# Supplementary Note: Side-Chain Swaps in a Nanobody Against a Ribosomal Subunit Interface Protein

The surface that the binder covers is a mixed one, built from strands, loops and helical residues, with greasy patches set among charged side chains. It belongs to a ribosomal subunit interface protein from Paracoccaceae, of which the chain shown may be a single domain. The binder is a nanobody, and its three variable loops (CDR1, CDR2 and CDR3) make the contacts. Every structure and every binding outcome below was computed; none was measured.

Target sequence: MQKRRDDMQFQMNTGSDIHGDRHLVDDAEKIVTAALGHLAHRLSRLEVHLADVNGAKGGADDIRCTIEARPEGMKPLAVTHSDANAKAAMHGAAKKLRTLLDSEFGKLARR

Starting binder sequence: QVQLVESGGGLVQAGGSLRLSCAASGFTDRFASMGWYRQAPGKEREFVAAIHLITGIPYYADSVKGRFTISRDNAKNTVYLQMNSLKPEDTAVYYCAVDDDGLLYYGGGKFYWGQGTQVTVSS

Predicted complex (target, then binder):
């Protein structure tokens, strides 16, 4: 029986106050996986958390995205990025995650 | 403005316990991880423990695994470090740290630091 290499599990969690961005939930896996590029294939699980973190004060960066990743052979890790909307927050968090994974995989390859 | 206040340091005999607290004033929804580094005289500051404030994933330096436990109270913007089975080599100034990226364990980000609290373990 051949094991599929893209059996990565993806989960999305949003706060109920993420208005106007709910249609992006269906596309979130594509957005985050595209930003990670080839590194997505080395993960067994991705979990995305979106929340509106701007209270009554108002601000430019209202949406917080945390991505938890479970790389094969590594402890789970997580990164966080805030931005003006859900798509931008997810892209920013995925970019940070890509940088972290490149560094951590590089450390493992050296020892 | 971010301010970090450590407490709970002091003098303790080897084998004893201490509990450090770090309270962040002016809570910001942008904090992603909080934790502790330490610096002994003449040595570089080294990672001790951290917790991701969103996922709850804890991280420990190998030298403290099984002896130290990090925990959080997000409602109070506070993290705690329970230090058990203390050894003389745990003697250091312990610094609270926080970041916006969740990278405290890995390094390489911009960290906000507390003033530090002295922990001294006598034999």
């Amino acid at each position: 029986m051949q094991k599929r290499r893209d059996d990565m599990q993806f989960q999305m969690n949003t706060g109920s106050d993420i208005h106007g961005d709910r249609h992006l939930v269906d596309d979130a896996e594509k957005i985050v996986t595209a930003a990670l590029g080839h590194l997505a294939h080395r993960l067994s699980r991705l979990e995305v958390h979106l929340a509106d973190v701007n209270g009554a004060k108002g601000g430019a960066d209202d949406i917080r995205c945390t991505i938890e990743a479970r790389p094969e052979g590594m402890k789970p890790l997580a990164v966080t990025h805030s931005d003006a909307n859900a798509k931008a927050a997810m892209h920013g968090a995925a970019k940070k995650l890509r940088t972290l994974l490149d560094s951590e995989f590089g450390k493992l390859a050296r020892r | 403005q971010v301010q970090l206040v450590e407490s709970g340091g002091g003098l303790v005999q080897a084998g004893g316990s201490l509990r450090l607290s770090c309270a962040a004033s002016g809570f910001t929804d942008r904090f992603a991880s909080m934790g502790w580094y330490r610096q002994a005289p003449g040595k570089e500051r080294e990672f001790v423990a951290a917790i991701h404030l969103i996922t709850g994933i804890p991280y420990y330096a190998d030298s403290v695994k099984g002896r130290f436990t990090i925990s959080r109270d997000n409602a109070k913007n506070t993290v705690y470090l329970q230090m058990n089975s203390l050894k003389p080599e745990d003697t250091a100034v312990y610094y609270c740290a926080v970041d916006d990226d969740g990278l405290l364990y890995y390094g390489g980000g911009k960290f906000y630091w507390g003033q530090g609290t002295q922990v001294t373990v006598s034999s």

Residues are numbered sequentially along each chain, not by an antibody scheme. In the starting model, CDR1 lay near the target's Val53, Asp61 and Arg64. CDR2 ran over Thr66, Glu68, Lys75, Pro76 and Ala78. CDR3 reached Leu77 and Thr80 on a strand, and Lys96, Leu100 and Glu104 on a helix. Each variant was compared with the best design so far, called the template.

## 1. Tyr59Pro with Gly102Tyr

In CDR2, the binder's Tyr59 packed against the target's Lys75 and hydrogen-bonded to the backbone of Pro76. Gly102, in CDR3, only grazed Ala78. With both swapped, the variant was a far poorer predicted binder, and the template was kept. No trustworthy pose emerged, so there are no new contacts to read. Proline lacks tyrosine's aromatic ring and hydroxyl, which may have mattered, but the pair cannot be separated here.

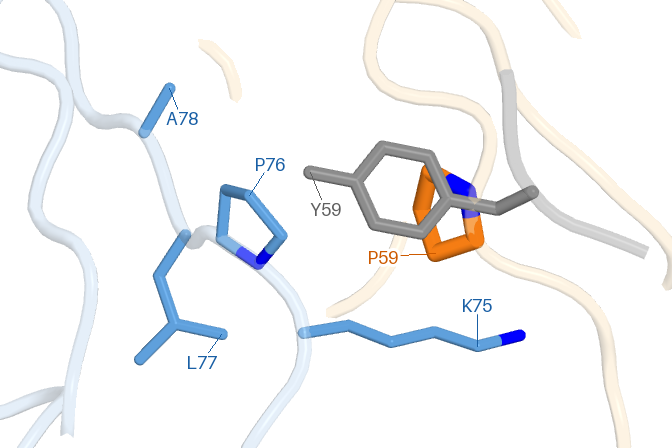
Close-up of Tyr59Pro near the target's Lys75, Pro76, Leu77 and Ala78, with the old side chain gray, the new one orange and the target's residues blue. Dashes in these pictures mark polar contacts in a single prediction; the discussion ignores those that don't recur across predictions.

## 2. Gly102Ile

Here Gly102 in CDR3 was swapped alone, exchanging a residue with no side chain for a bulky, greasy one beside the target's Ala78. The variant was a far poorer predicted binder and was set aside. The model did not settle on a reliable pose. The likely reason is size: glycine's light touch suggests little spare room for a side chain.

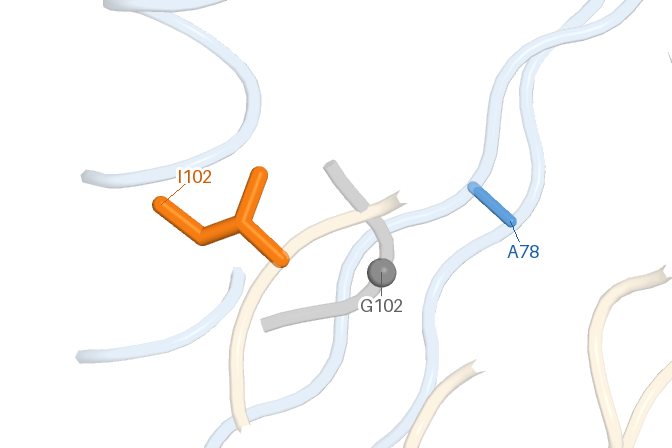
Close-up of Gly102Ile beside the target's Ala78.

## 3. Asp100Arg

Asp100, in CDR3, made only slight contact with the target's Thr80. The swap reversed its charge. This variant was a better predicted binder and became the new template. Arg100 touched Thr80 just as lightly, while the binder's Arg30 gained a hydrogen bond to the backbone of Ala60. The contacts at position 100 itself do not explain the gain.

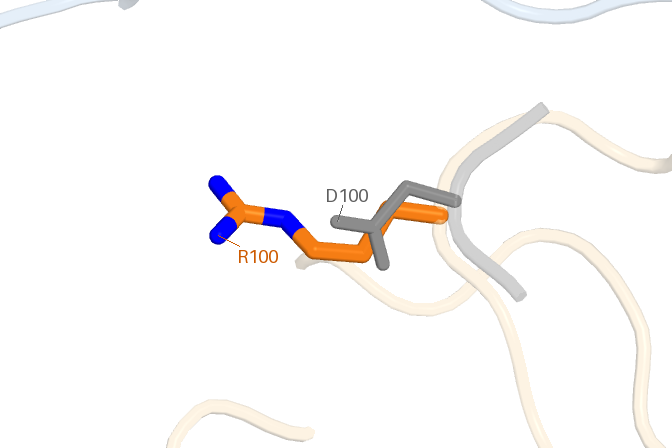
Close-up of Asp100Arg, with no target residue near enough to be drawn.

## 4. Ala32Asn with Pro58Trp

Ala32, in CDR1, packed against the target's Thr80, while Pro58 in CDR2 had no steady contact in the template. Their replacements were a polar side chain and a large aromatic one. Together they made a far poorer predicted binder, and the template stood. The pose could not be relied on. Both new side chains are larger than the old, so crowding is a plausible cause, though either swap could be responsible.

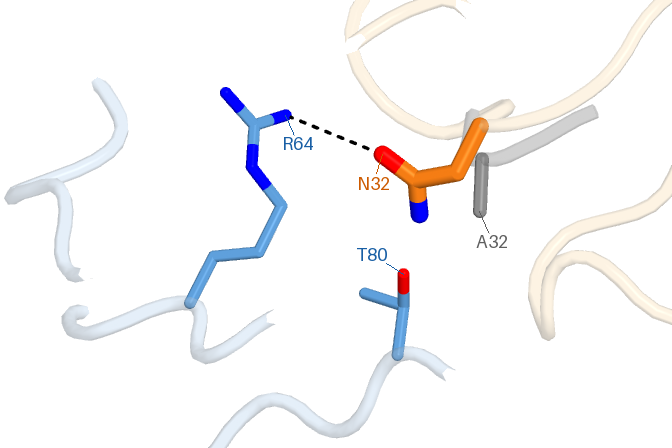
Close-up of Ala32Asn, with the target's Arg64 and Thr80 drawn.

## 5. Ile57Arg with Arg100Leu

Ile57, in CDR2, packed against the target's Glu68 and Pro76; Arg100 barely met Thr80. The double variant was a poorer predicted binder, so neither swap was carried forward. Arg57 formed a salt bridge with Glu68 and still packed on Pro76, but it also sat close to the like-charged Arg70. Tyr106 gained a hydrogen bond to the backbone of Pro76, whereas Arg30 lost its contacts with Asp61. Repulsion from Arg70 may have offset the new salt bridge.

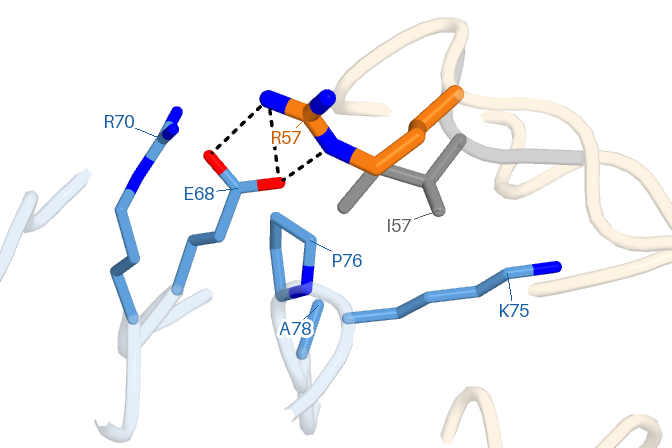
Close-up of Ile57Arg among the target's Glu68, Arg70, Lys75, Pro76 and Ala78.

## 6. Ile57Arg with Arg100Pro

The same CDR2 swap returned, now with proline at position 100. As before, Ile57 had packed on the target's Glu68 and Pro76, and Arg100 had only brushed Thr80. This too was a poorer predicted binder, and the template was unchanged. Arg57 again paired with Glu68 near Arg70, while Arg30 lost its contacts with both Ala60 and Asp61. The shared Arg57 is a reasonable suspect, again through like charge, but Arg100 was missing both times.

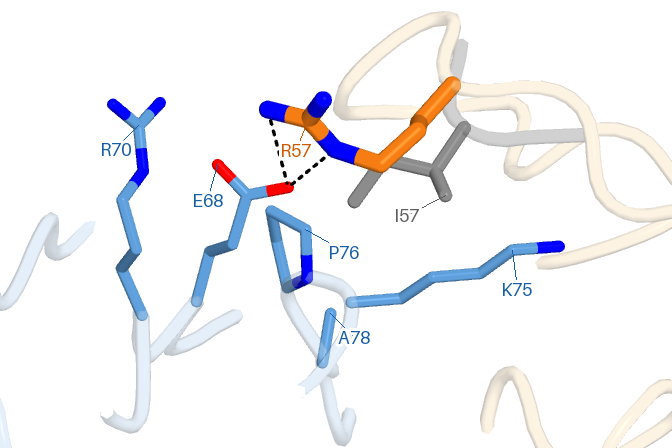
Close-up of Ile57Arg in the variant with Pro100, showing the target's Glu68, Arg70, Lys75, Pro76 and Ala78.

## 7. Asp29Leu with Gly102Asn

Asp29, in CDR1, made a hydrogen bond through its backbone to the target's Arg64, and Gly102 lay lightly against Ala78. The swaps removed a charge from one loop and added a polar side chain to the other. The result was a far poorer predicted binder, and it was dropped. Its pose was too uncertain to interpret. Added bulk at position 102 fits the earlier failure of isoleucine there, but Leu29 may also have contributed.

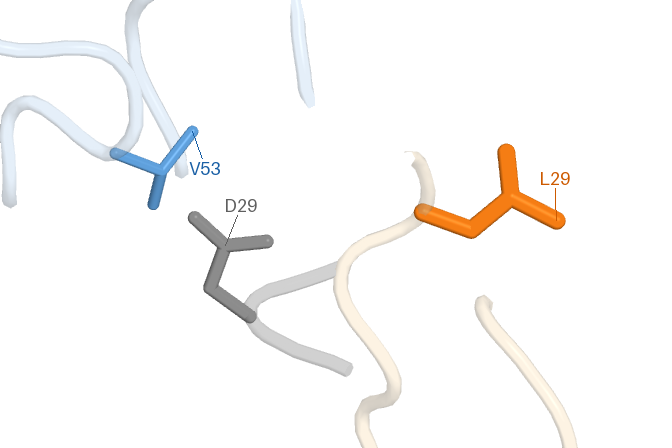
Close-up of Asp29Leu near the target's Val53, with the variant laid onto the earlier design's pose.

## 8. Arg30Leu with Thr55Ala

Arg30, in CDR1, hydrogen-bonded to the backbones of the target's Ala60 and Asp61 and packed on Asp61. Thr55, in CDR2, packed on Glu68. Losing both polar side chains left a predicted binder about as good as the template, which was retained. Leu30 had no steady contact, while Ala55 still packed on Glu68. Asp29 now formed a salt bridge with Arg64, which may have made up for the loss of Arg30's contacts.

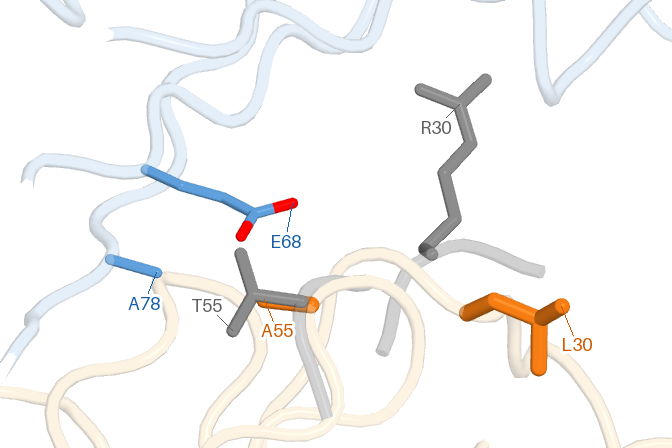
Close-up of Arg30Leu and Thr55Ala near the target's Glu68 and Ala78, with the old binder laid onto the new pose.

## 9. Thr55Lys with Asp101Ile

Thr55 packed on the target's Glu68. In CDR3, Asp101 formed a salt bridge with Lys96 and a backbone-to-backbone hydrogen bond with Thr80. Changing both gave a far poorer predicted binder, and the template held. No dependable pose was found. Isoleucine has no charge to offer Lys96, a likely part of the problem, though Lys55 changed at the same time.

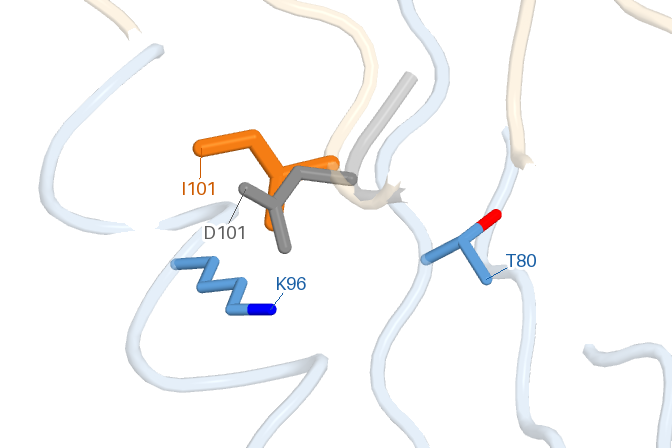
Close-up of Asp101Ile near the target's Thr80 and Lys96, with the variant laid onto the earlier design's pose.

## 10. His52Arg with Tyr59Leu

Both positions are in CDR2. His52 packed on the target's Thr66 and Ala78 and hydrogen-bonded to Thr80; Tyr59 packed on Lys75 and hydrogen-bonded to the backbone of Pro76. The double swap was a far poorer predicted binder and went no further. The modelled placement was not dependable. Leucine is greasy but has neither tyrosine's ring nor its hydroxyl, which may have counted against it; the part played by Arg52 is unknown.

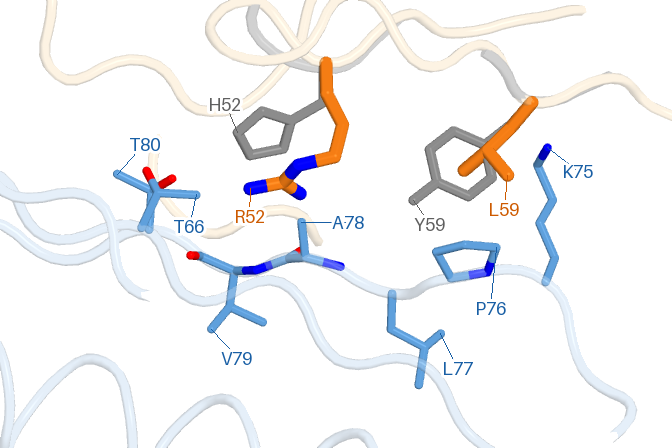
Close-up of His52Arg and Tyr59Leu over the target's Thr66 and Lys75 to Thr80, with the variant laid onto the earlier design's pose.

## 11. Tyr59Lys with Gly102Asn

Tyr59 again started from its contacts with the target's Lys75 and Pro76, and Gly102 from its faint touch on Ala78. This pairing was a far poorer predicted binder, leaving the template in place. Once more, the pose was unreliable. Lysine would bring a positive charge towards Lys75, a probable handicap, but Asn102 also added a side chain where glycine had none.

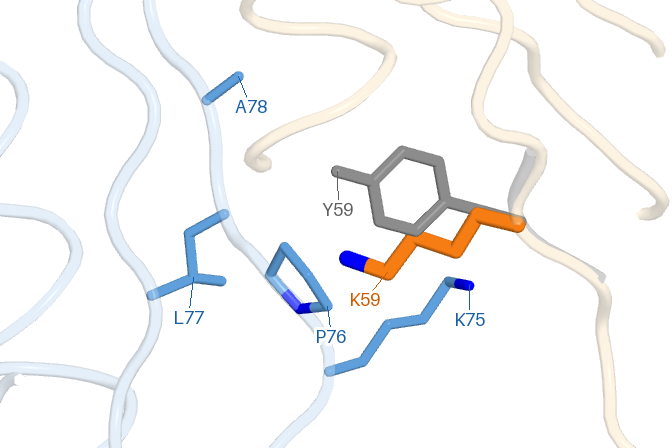
Close-up of Tyr59Lys near the target's Lys75, Pro76, Leu77 and Ala78, with the variant laid onto the earlier design's pose.

## 12. Pro58Thr with Arg100Asp

Pro58 had no steady contact with the target, and Arg100 only skimmed Thr80. The second swap restored the starting residue at position 100. The variant was about level with the template as a predicted binder and was not adopted. Thr58 made a backbone hydrogen bond to Lys75, while Arg30 lost its bond to the backbone of Ala60. That exchange may account for the even result.

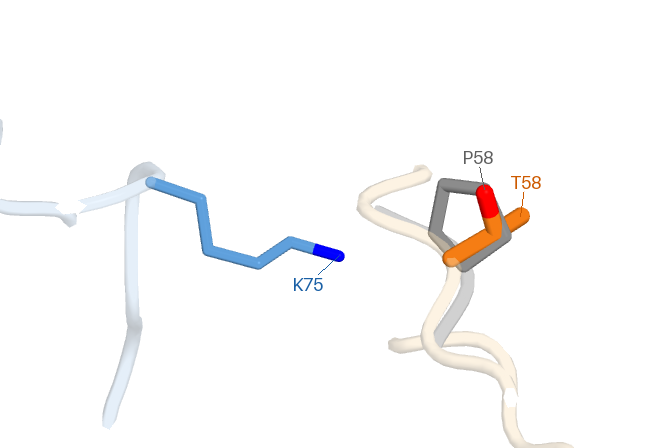
Close-up of Pro58Thr near the target's Lys75.

## 13. Ile54Gln with Leu103Ile

Ile54, in CDR2, packed on the target's His49, Arg64 and Thr66. Leu103, in CDR3, made slight contact with Val79 and Leu100. With both changed, the variant was a far poorer predicted binder, and the template remained. It yielded no convincing pose. Glutamine puts a polar group where a greasy side chain had packed, the likelier fault, though the subtler change at 103 was not tested alone.

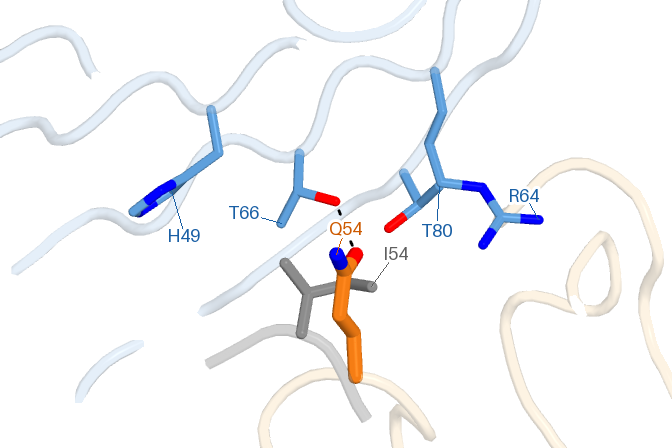
Close-up of Ile54Gln near the target's His49, Arg64, Thr66 and Thr80.

## 14. Asp29Ser with Ile54Val

Asp29 held the target's Arg64 through a backbone hydrogen bond, and Ile54 packed on His49, Arg64 and Thr66. The swaps gave a better predicted binder, and both passed into the new template. Ser29 kept the backbone bond, packed on Val53 and hydrogen-bonded to that residue's backbone. Val54 stayed on His49 and Thr66 but left Arg64. Serine's added contacts may have helped, though the two effects cannot be divided.

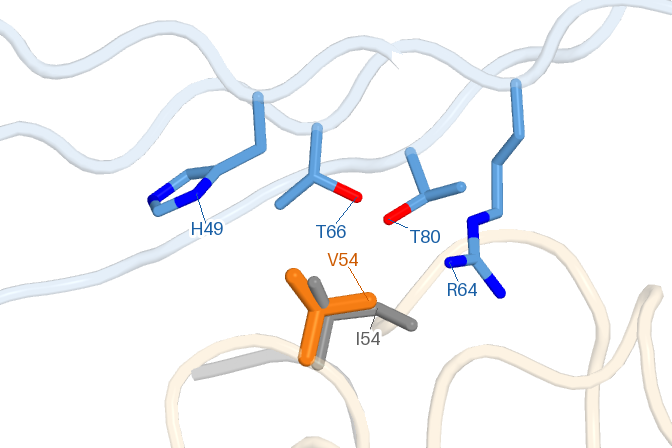
Close-up of Ile54Val near the target's His49, Arg64, Thr66 and Thr80.

## 15. Asp101Asn

Asp101 was now changed alone, from a charged side chain to a neutral one of similar size. It had formed a salt bridge with the target's Lys96 and a backbone-to-backbone hydrogen bond with Thr80. The variant was a far poorer predicted binder and was rejected. Asn101 kept the Thr80 bond and still hydrogen-bonded to Lys96. What disappeared was the negative charge, the most likely reason for the fall.

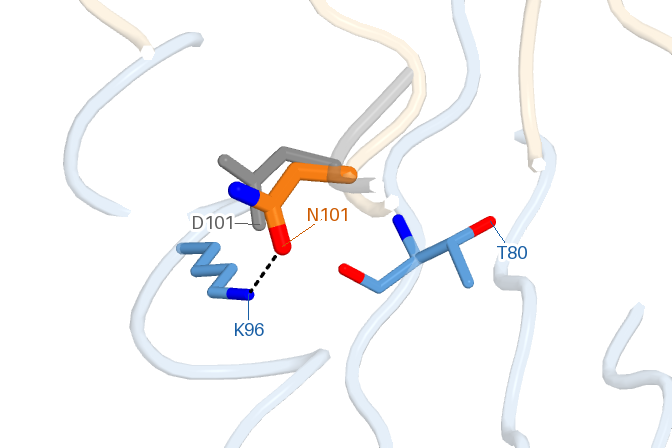
Close-up of Asp101Asn facing the target's Thr80 and Lys96.

## 16. Arg30Trp with Gly102Tyr

Arg30 hydrogen-bonded to the backbones of the target's Ala60 and Asp61 and packed on Asp61; Gly102 just touched Ala78. Two large aromatic residues took their places. The variant was a far poorer predicted binder, and the template was kept. It had no pose worth interpreting. Tryptophan cannot supply arginine's charge beside Asp61, but the bulk of Tyr102 is an equally plausible cause.

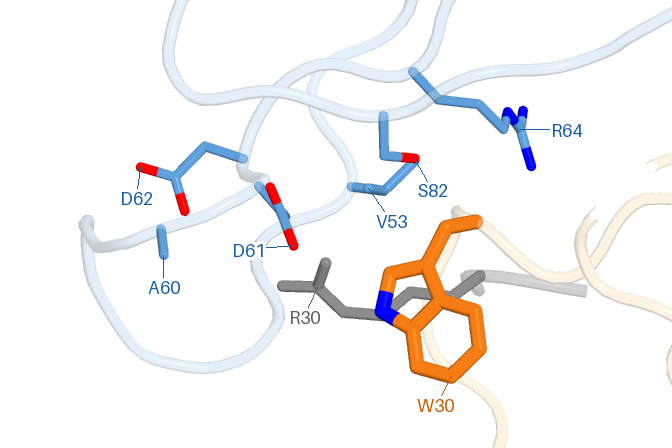
Close-up of Arg30Trp near the target's Val53, Ala60, Asp61, Asp62, Arg64 and Ser82, with the variant laid onto the earlier design's pose.

## 17. Arg30Ser with Thr55Pro

Arg30 began with the same contacts to the target's Ala60 and Asp61, and Thr55 packed on Glu68. The variant carrying serine and proline was a far poorer predicted binder, so the template did not change. The model again lacked a credible pose. Since Leu30 with Ala55 had held level, losing Arg30 need not be ruinous; proline's rigidity in CDR2 may be to blame.

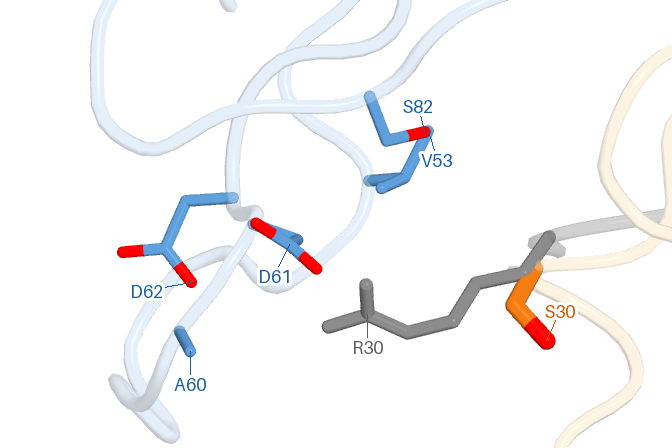
Close-up of Arg30Ser near the target's Val53, Ala60, Asp61, Asp62 and Ser82.

## 18. Ile57Val with Arg100Leu

Ile57 packed on the target's Glu68, Pro76 and Leu77, and Arg100 lightly met Thr80. Both swaps were to greasy residues, valine being slightly smaller than isoleucine. Together they made a far poorer predicted binder, and neither was retained. The pose was not trustworthy. Valine may fill the space by Pro76 and Leu77 less well, but the loss of Arg100 clouds that reading.

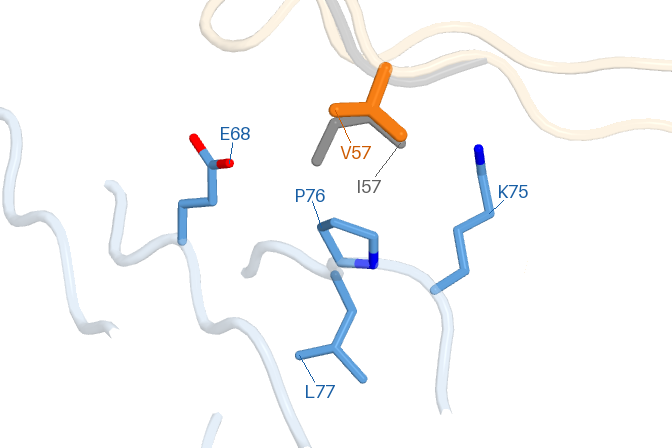
Close-up of Ile57Val near the target's Glu68, Lys75, Pro76 and Leu77, with the variant laid onto the earlier design's pose.

## 19. Ser29Lys with His52Asn

Ser29 packed on the target's Val53, hydrogen-bonded to its backbone, and held Arg64 through a backbone bond. His52 packed on Thr66 and Ala78 and hydrogen-bonded to Thr80. The double swap was a better predicted binder and replaced the template. Lys29 kept the packing and the Arg64 bond but lost the side-chain bond to Val53. Asn52 merely grazed Ala78, and Ile57 no longer packed on Glu68. With fewer contacts listed, the interface does not explain the gain.

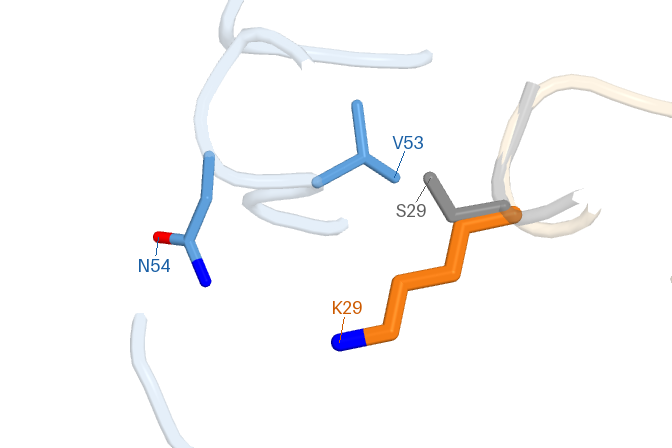
Close-up of Ser29Lys near the target's Val53 and Asn54.

## The final design

The last template was the best design overall and a far better predicted binder than the start. It differs by Asp29Lys, His52Asn, Ile54Val and Asp100Arg, and its predicted interface is confident.

Final binder sequence: QVQLVESGGGLVQAGGSLRLSCAASGFTKRFASMGWYRQAPGKEREFVAAINLVTGIPYYADSVKGRFTISRDNAKNTVYLQMNSLKPEDTAVYYCAVDRDGLLYYGGGKFYWGQGTQVTVSS

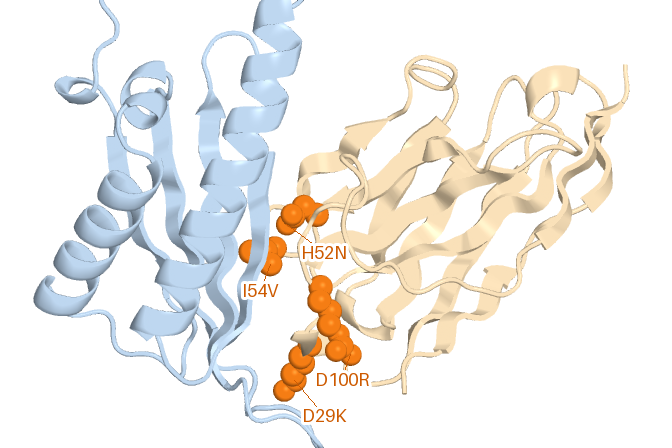
The whole final complex, with the target pale blue, the binder pale orange and the side chains that differ from the start shown as orange spheres.

## What this target wants from a binder

The clearest lessons come from swaps made alone. The predictions favor a negatively charged Asp101 facing the target's Lys96, since even asparagine was much poorer. They favor glycine at 102, where isoleucine alone failed and larger residues failed in every pairing. They also favor arginine over aspartate at 100, for reasons the contacts leave open.

Other lessons rest on paired swaps. Tyr59 appears to suit Lys75 and Pro76 through its ring and hydroxyl: proline, leucine and lysine all accompanied large losses. At 57, isoleucine remains the safest choice, as arginine and valine both did worse, though always with a change at 100. Position 54 seems to want a compact greasy side chain against His49 and Thr66; valine was accepted, while glutamine appeared in a failed pair.

Some positions look more forgiving. Serine and then lysine were accepted at 29, and asparagine at 52, each within a successful pair. Leucine at 30, alanine at 55 and threonine at 58 appeared in pairs that held level. Tyr106, which packs on Leu77, Leu100 and Glu104, was never varied, so keeping it is caution rather than a tested rule. The predictions advise against bulk at 102, loss of charge at 101 and, more tentatively, proline at 55 or 59.